# Fitting a nanobody to an SCP2 domain

A phenylalanine projects from a helix of the target, an SCP2 domain-containing protein from unclassified Candidatus Aminicenantes. A 113-residue nanobody is modelled against this ring and the largely hydrophobic surface beside it. All structures and binding outcomes here are computed predictions, with no experiment behind them.

Target sequence: MAYFKDEKEMLDVQRAFFSKVASDPEVGPQLRASKLIIRFISRDPEGTVTIDCRGAAEEGKYFGVAFGESPLSPDITLTTSADLGHEFWLGKANMVNALFSGKAKASGDVSLAMKFLPSLKRIAAIYKQVLTALDRQDLLLK

Starting nanobody: QVQLVESGGGLVQPGRSLRLSCAASGYTLSVSLVAWYRQAPGKQRELVASIMVLWGTYYADSVKGRFTISRDNGKNTVYLQMNSLKPEDTAVYYCNVDLGKYWGQGTQVTVSS

In silico complex, binder last:
């Protein structure tokens, strides 16, 4: 059974999540320093978010976040199902298996993914905090 | 300059074990996507196992339960533990990083009575 019933439910979570990451004083500067433009494309339900660590950011944010179409050219694009993407943000996805089995598709310079490694544990903690704040503890895959 | 050096290959009887090592210089394996491939005579090279920290592991169906990929970050080395070896595992085994960015020279594994 899918974790999100529709696009709106998924985007409500994603908007809260990326807003909190973009303002986080620990991971926000780390992502900004990467200078990457990263696109995440979701299927079932559909959704697109683009992270802009090079352009101007809103006050109180370390990087830009855009949902839907974006004119930016990403350095890395990752395409997954919404369910796999959810597991990835929780830090529970086997992305190596997903890439080699075709469940995830990556394009661009995937070696740049190494720039995310210092941030991944904190980002997963933020995702769990957002799910709890939205009363969606049912989505915490213990 | 980057070098990947495989070792640990040899001739063994079916049912025995070998441990392959991939040691790197000039490149940090602990934050790389590291893979073992193998190529038997007359066949295409195939992916055997892969690992990247925090991102998981992959095993080909033909080796699941018998082979284990691991790493020792202090030695900048990745291992392939190969148990219950079969004649079908006979191949040259290659270490690879970051989807073909660098390759080792290979180490021969022969499983034969």

Residues are numbered sequentially along each chain, not by an antibody scheme. Each variant is made from the template, the best design so far, and compared with it. Swaps are always in the nanobody, and target residues are identified as such.

## 1. Leu33Ile/Gly56Ala

Q: Leu33 in CDR1 rests against target Val96 and Phe100, while Gly56 in CDR2 grazes target Asn94 and Val96. What is the predicted effect of Leu33Ile/Gly56Ala on binding?

A: Decline. The template stays. No reliable pose emerges, so the new contacts are unknown. Both swaps add bulk near the backbone, which may crowd target Val96.

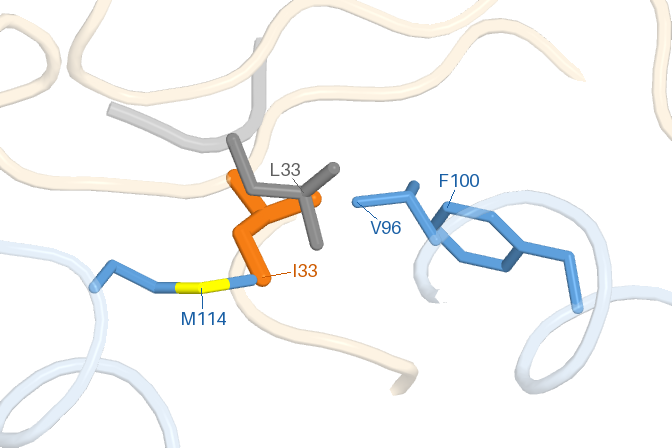
Leu33Ile, with the old side chain in gray, the new one in orange, and target Val96, Phe100 and Met114 in blue. Throughout, dashed lines are the polar contacts of just the one model drawn; the discussion ignores those that don't recur across predictions.

## 2. Val53Ala/Asp98Asn

Q: Val53 in CDR2 leans on target Leu117, and Asp98 in CDR3 just reaches target Ser111. Does predicted binding drop with Val53Ala/Asp98Asn?

A: No, it climbs, and both swaps enter the template. Ala53 only brushes target Leu117, but Asn98 settles against target Ser111 and Met114. A neutral amide probably costs less to bury beside methionine than a carboxylate, though either swap could supply the gain.

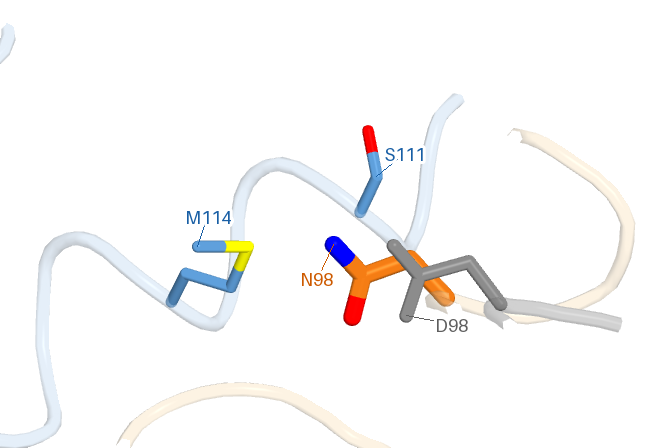
Asp98Asn beside target Ser111 and Met114.

## 3. Ser50Ile/Tyr58Val

Q: In CDR2, Ser50 meets target Phe100, and Tyr58 lies across target Val96, Asn97 and Phe100. Is Ser50Ile/Tyr58Val expected to reinforce the interaction?

A: No, it is expected to undermine it severely, and the template stands. The nanobody cannot be placed with confidence. Isoleucine may crowd target Phe100, while valine lacks the reach and flat face of tyrosine.

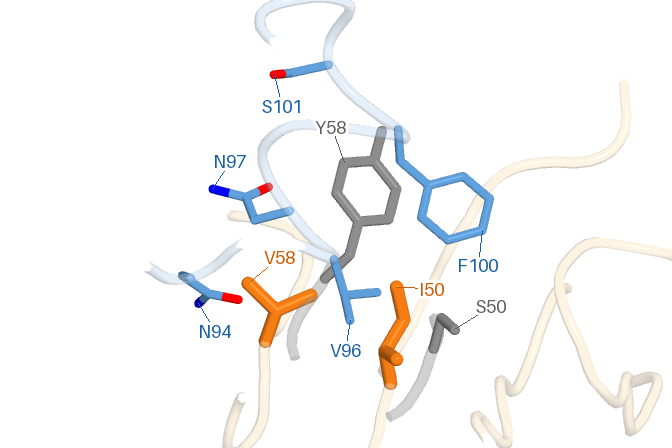
Ser50Ile/Tyr58Val with target Val96, Asn97 and Phe100.

## 4. Trp55Phe/Leu99Phe

Q: Trp55 in CDR2 nestles among target Phe88, Met95, Leu99, Ala113, Leu117 and Leu120, making backbone-to-backbone hydrogen bonds with target Met95 and Val96. The nanobody's own Leu99, in CDR3, contacts target Phe100 and Val110. Does Trp55Phe/Leu99Phe make the binder less effective?

A: No, it is predicted to be about equally effective, and the template is kept. Phe55 loses target Leu99 and Ala113 but retains the other contacts and both hydrogen bonds. Phe99 meets the same partners as the leucine it replaces. Both sites seem to accept another large hydrophobic group, although opposing effects could cancel.

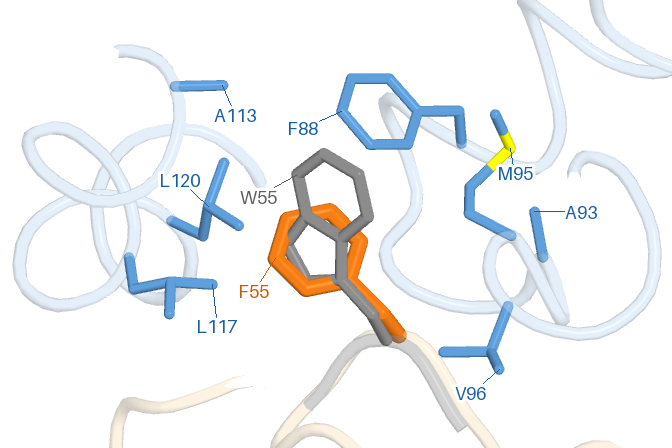
Trp55Phe among target Phe88, Met95, Ala113, Leu117 and Leu120.

## 5. Gly56Ser/Tyr58Arg

Q: Gly56 skims target Asn94 and Val96, and Tyr58 covers target Val96, Asn97 and Phe100. Could you say whether Gly56Ser/Tyr58Arg tends to improve or spoil binding?

A: It is predicted to spoil it badly, so neither swap is kept. There is no dependable pose. Arginine brings charge to a mostly nonpolar patch, and serine may not fit where glycine does.

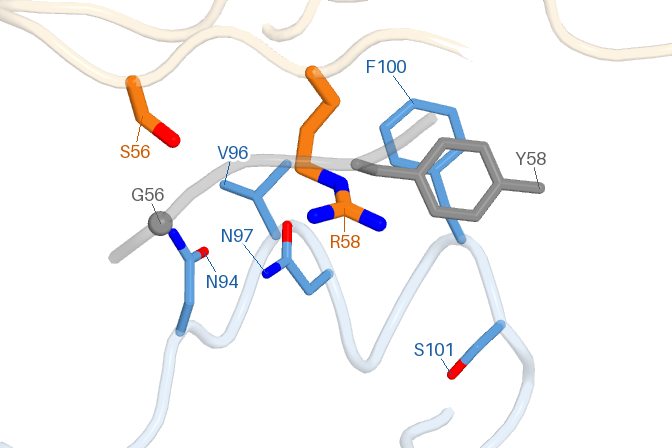
Gly56Ser/Tyr58Arg near target Asn94, Val96, Asn97 and Phe100.

## 6. Trp55Lys/Gly56Asn

Q: Trp55 fills the hollow lined by target Phe88, Met95, Leu117 and Leu120, while Gly56 lightly touches target Asn94 and Val96. Does Trp55Lys/Gly56Asn improve binding, or is it a liability?

A: It is a serious predicted liability, and the template is unchanged. The modelled complex is too uncertain to read. Burying lysine's charge among oily side chains is likely costly, and asparagine could disturb the loop as well.

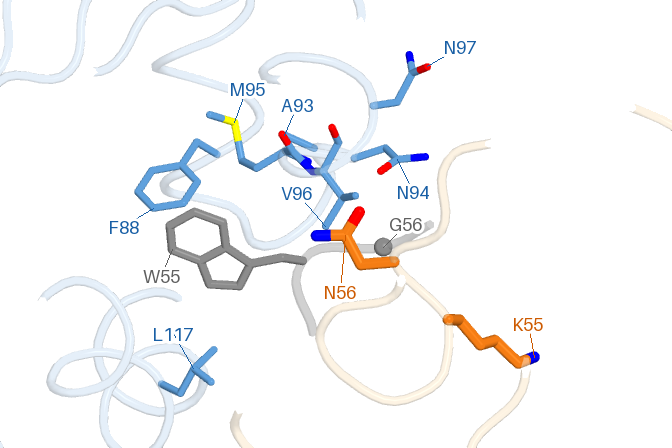
Trp55Lys/Gly56Asn laid onto the template's pose, with target Phe88, Asn94, Met95, Val96 and Leu117.

## 7. Leu54Met/Tyr58Ile

Q: Leu54 in CDR2 brushes target Leu117, and Tyr58 presses on target Val96, Asn97 and Phe100. What verdict describes computed binding after Leu54Met/Tyr58Ile?

A: Decline. The template stays, and the variant has no trustworthy pose. Isoleucine is hydrophobic, so position 58 may need the shape of a ring too, although a cost from Met54 cannot be excluded.

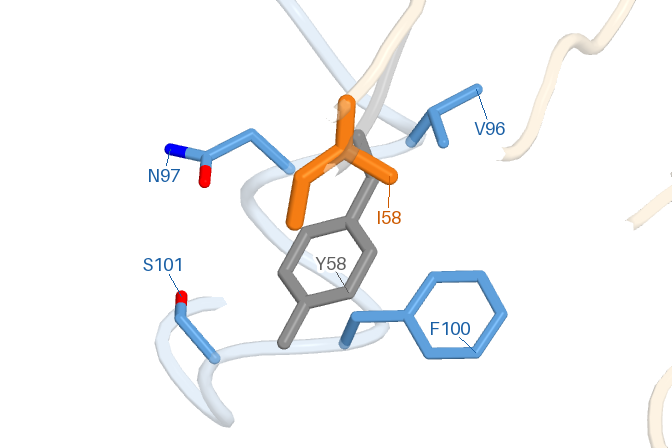
Tyr58Ile beside target Val96, Asn97, Phe100 and Ser101.

## 8. Ser50Gly/Leu99Asn

Q: The nanobody's Ser50 and Leu99 both adjoin target Phe100, and the leucine also reaches target Val110. Does modelled binding drop with Ser50Gly/Leu99Asn?

A: Yes, it drops, and the swaps are discarded. Gly50 only grazes target Val96 and Phe100, and Asn99 finds no lasting partner. In CDR1, Val31 also loses its contact with target Leu117. Thinner packing around target Phe100 is a plausible cause.

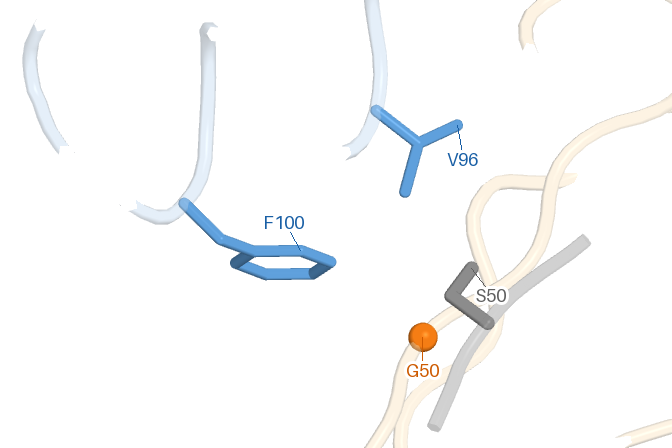
Ser50Gly with target Val96 and Phe100.

## 9. Tyr27Lys/Ile51Leu

Q: Tyr27 in CDR1 has no consistent target contact, and Ile51 in CDR2 just reaches target Val96. Is Tyr27Lys/Ile51Leu likely to reinforce the interaction?

A: No, it is predicted to undermine it, so the template holds. Neither new residue steadily touches the target. The contacts do little to explain this result; altered support for the loops is one possibility.

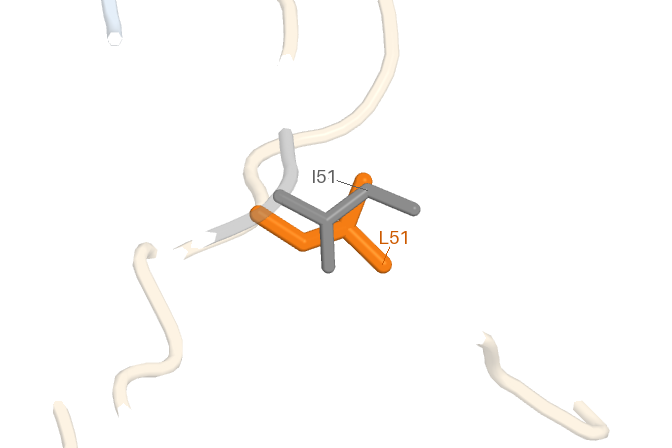
Ile51Leu, with no target residue near enough to draw.

## 10. Gly56Ser/Thr57Leu

Q: Gly56 sits lightly against target Asn94 and Val96, and its neighbour Thr57 makes a backbone hydrogen bond to target Asn94. Does Gly56Ser/Thr57Leu render the binder less effective?

A: Yes, far less effective by prediction, and neither swap survives. No convincing pose is found. A backbone hydrogen bond depends on loop geometry, which either swap might distort.

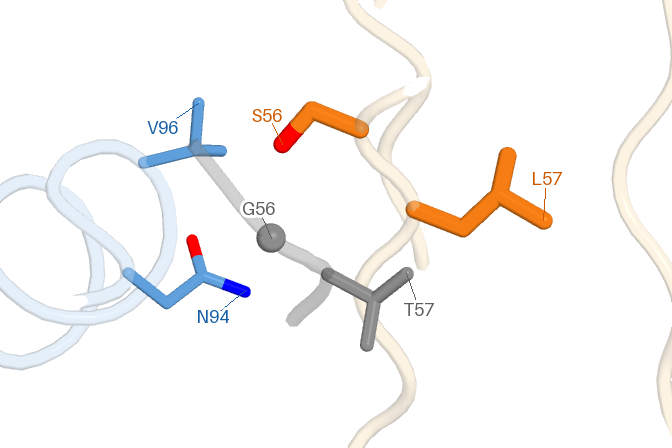
Gly56Ser/Thr57Leu next to target Asn94 and Val96.

## 11. Ser32Gly/Asn98Gly

Q: Ser32 in CDR1 skims target Met114 and Leu117, while Asn98 rests on target Ser111 and Met114. Does Ser32Gly/Asn98Gly tend to improve or spoil binding?

A: It spoils predicted binding by a wide margin, and the template remains. The nanobody's placement is uncertain. Glycine leaves position 98 without a side chain to offer, and the added flexibility may loosen both loops.

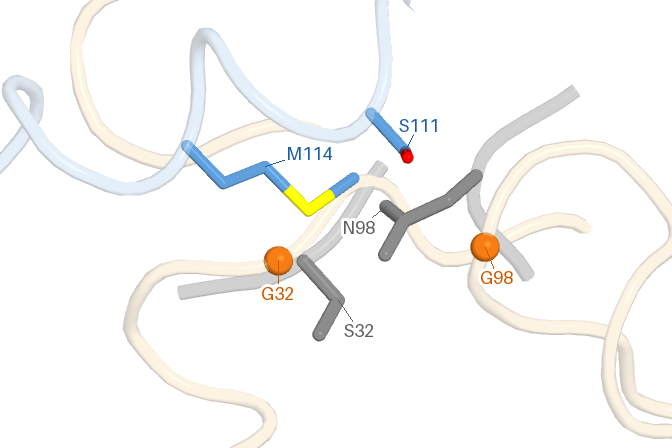
Ser32Gly/Asn98Gly with target Ser111 and Met114.

## 12. Tyr58Leu/Leu99Ile

Q: Tyr58 spans target Val96, Asn97 and Phe100, and the nanobody's Leu99 meets target Phe100 and Val110. Is Tyr58Leu/Leu99Ile an improvement or a liability?

A: It is a major liability for computed binding, and the template stays. No reliable pose shows the new contacts. Both replacements are hydrophobic, which suggests that shape matters around target Phe100: a lost ring or a shifted branch could leave gaps.

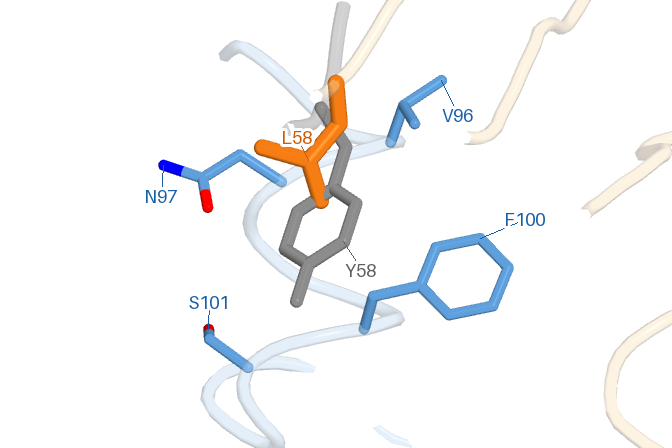
Tyr58Leu near target Val96, Asn97, Phe100 and Ser101.

## 13. Tyr27Met/Asn98Ala

Q: Tyr27 has no regular partner on the target, whereas Asn98 contacts target Ser111 and Met114. What is the expected binding consequence of Tyr27Met/Asn98Ala?

A: Decline. The template is retained, and the variant's pose is unresolved. Alanine may be too short to replace the amide. However, both variants that replace Tyr27 fare worse, so that swap may contribute.

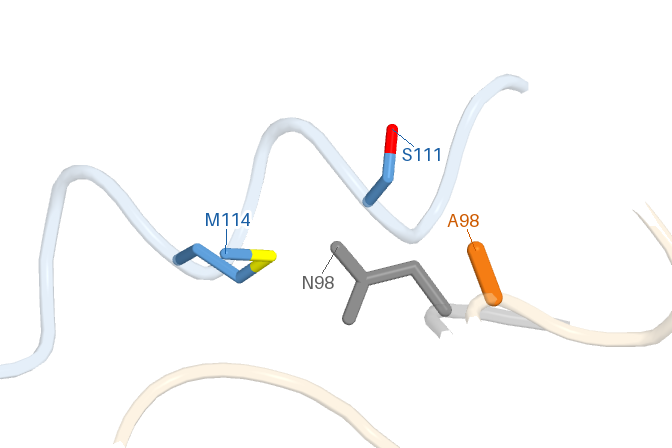
Asn98Ala beside target Ser111 and Met114.

## 14. Ser32Ala/Leu54Gly

Q: Ser32 has glancing contact with target Met114 and Leu117, as Leu54 does with the latter. Does predicted binding fall with Ser32Ala/Leu54Gly?

A: No, it rises, and this variant becomes the template. Ala32 has no steady target contact, Gly54 still grazes target Leu117, and the nanobody's Val31 no longer packs against that leucine. These contacts do not explain the gain. Glycine might let the loop seat Trp55 with less strain, but the two swaps are not tested apart.

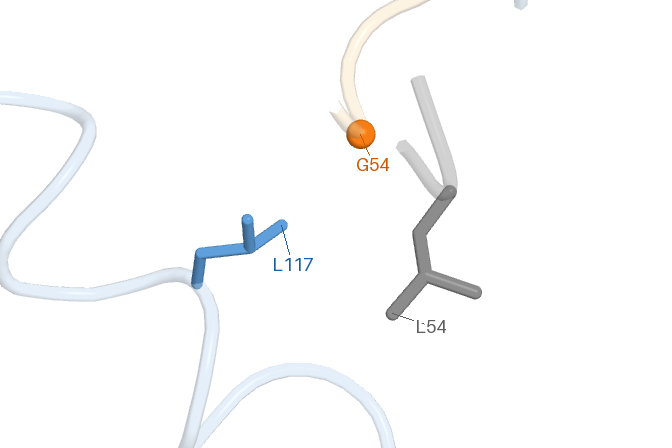
Leu54Gly with target Leu117.

## 15. Thr28Asp/Ser30Ala

Q: In CDR1, Thr28 makes no persistent target contact, and Ser30 brushes target Met114. Is Thr28Asp/Ser30Ala expected to reinforce the interaction?

A: Yes, the modelled interaction is reinforced, and both swaps join the template. Asp28 still lacks a steady partner, and Ala30 keeps the same light touch. The contacts offer no explanation, so the effect may be indirect, through the shape of CDR1.

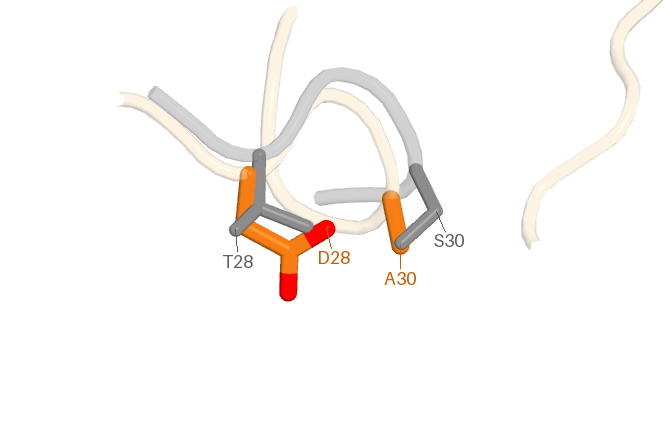
Thr28Asp/Ser30Ala, with no target residue close enough to appear.

## 16. Val31Ile/Ile51Thr

Q: Val31 lies against target Met114, and Ile51 skims target Val96. Does Val31Ile/Ile51Thr leave the binder less effective?

A: No, it is predicted to be more effective, and both swaps are carried forward. Ile31 and Thr51 keep their predecessors' contacts. Isoleucine's extra carbon may fit target Met114 more snugly. Threonine, unlike the leucine in variant 9, preserves branching next to the backbone, which may suit position 51.

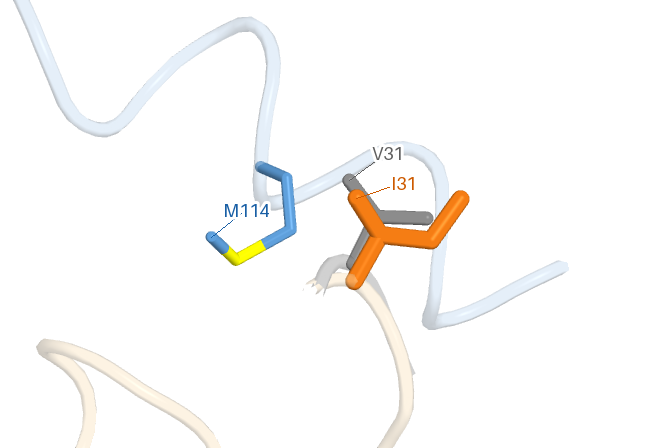
Val31Ile beside target Met114.

## 17. Ser50Gly/Gly56Thr

Q: Ser50 abuts target Phe100, and Gly56 just touches target Asn94 and Val96. Would you expect Ser50Gly/Gly56Thr to improve or spoil binding?

A: It is computed to spoil it severely, and the template stands. No credible pose results. Threonine may crowd the loop at position 56, while Gly50 may give target Phe100 less support, as in variant 8.

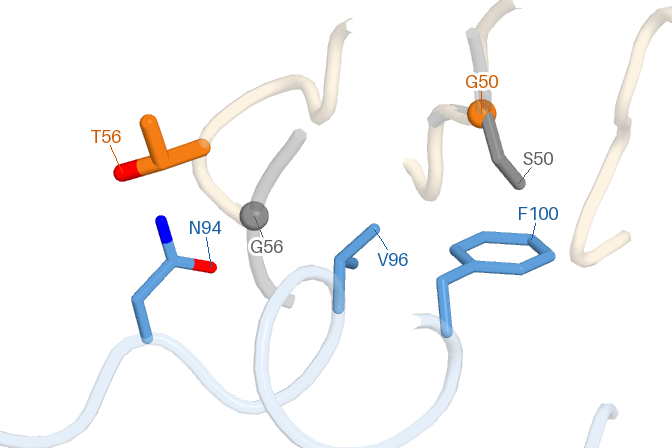
Ser50Gly/Gly56Thr with target Asn94, Val96 and Phe100.

## The resulting design

The best design is variant 16, which carries Thr28Asp/Ser30Ala/Val31Ile/Ser32Ala/Ile51Thr/Val53Ala/Leu54Gly/Asp98Asn. Its predicted binding is far better than that of the starting nanobody, and its interface is modelled with moderate confidence.

Final sequence: QVQLVESGGGLVQPGRSLRLSCAASGYDLAIALVAWYRQAPGKQRELVASTMAGWGTYYADSVKGRFTISRDNGKNTVYLQMNSLKPEDTAVYYCNVNLGKYWGQGTQVTVSS

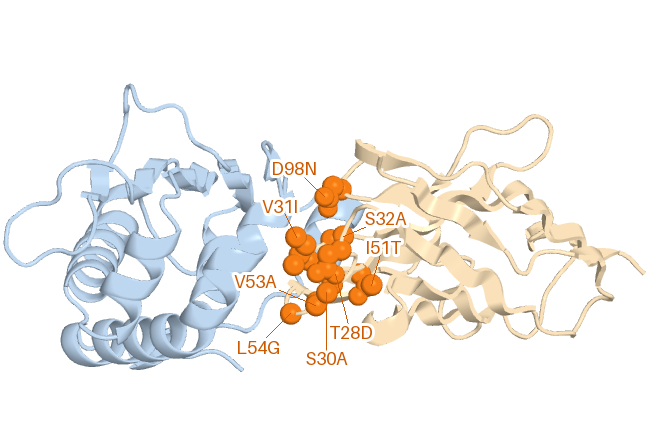
The final complex, with the target in pale blue, the nanobody in pale orange, and side chains that differ from the start as orange spheres.

## What this target wants from a binder

The predictions favor a large aromatic side chain at nanobody position 55. In the final model, Trp55 sits among target Phe88, Met95, Ala113, Phe116, Leu117 and Leu120, with backbone hydrogen bonds to target Met95 and Val96. Phenylalanine appears tolerable there. Next along the loop, the favored designs keep Gly56 and Thr57, the latter with a backbone hydrogen bond to target Asn94.

Around target Phe100, they favor close packing by the nanobody's Leu33, framework Leu47, small Ser50, aromatic Tyr58, and leucine or phenylalanine at 99. Target Met114 is met by hydrophobic Ile31 and Met52 from the nanobody, whose neutral Asn98 ends up against target Val110. The gains come from around this core, often with smaller side chains at lightly contacting positions.

The predictions argue against charge at 55 or 58, an aliphatic replacement for Tyr58, any of the side chains tried at 56, glycine or isoleucine at 50, asparagine or isoleucine at 99, and trimming Asn98. Replacing Tyr27 also deserves caution, despite its lack of target contacts. Because every variant pairs two swaps, these preferences are inferred from patterns, and no single swap's contribution is established.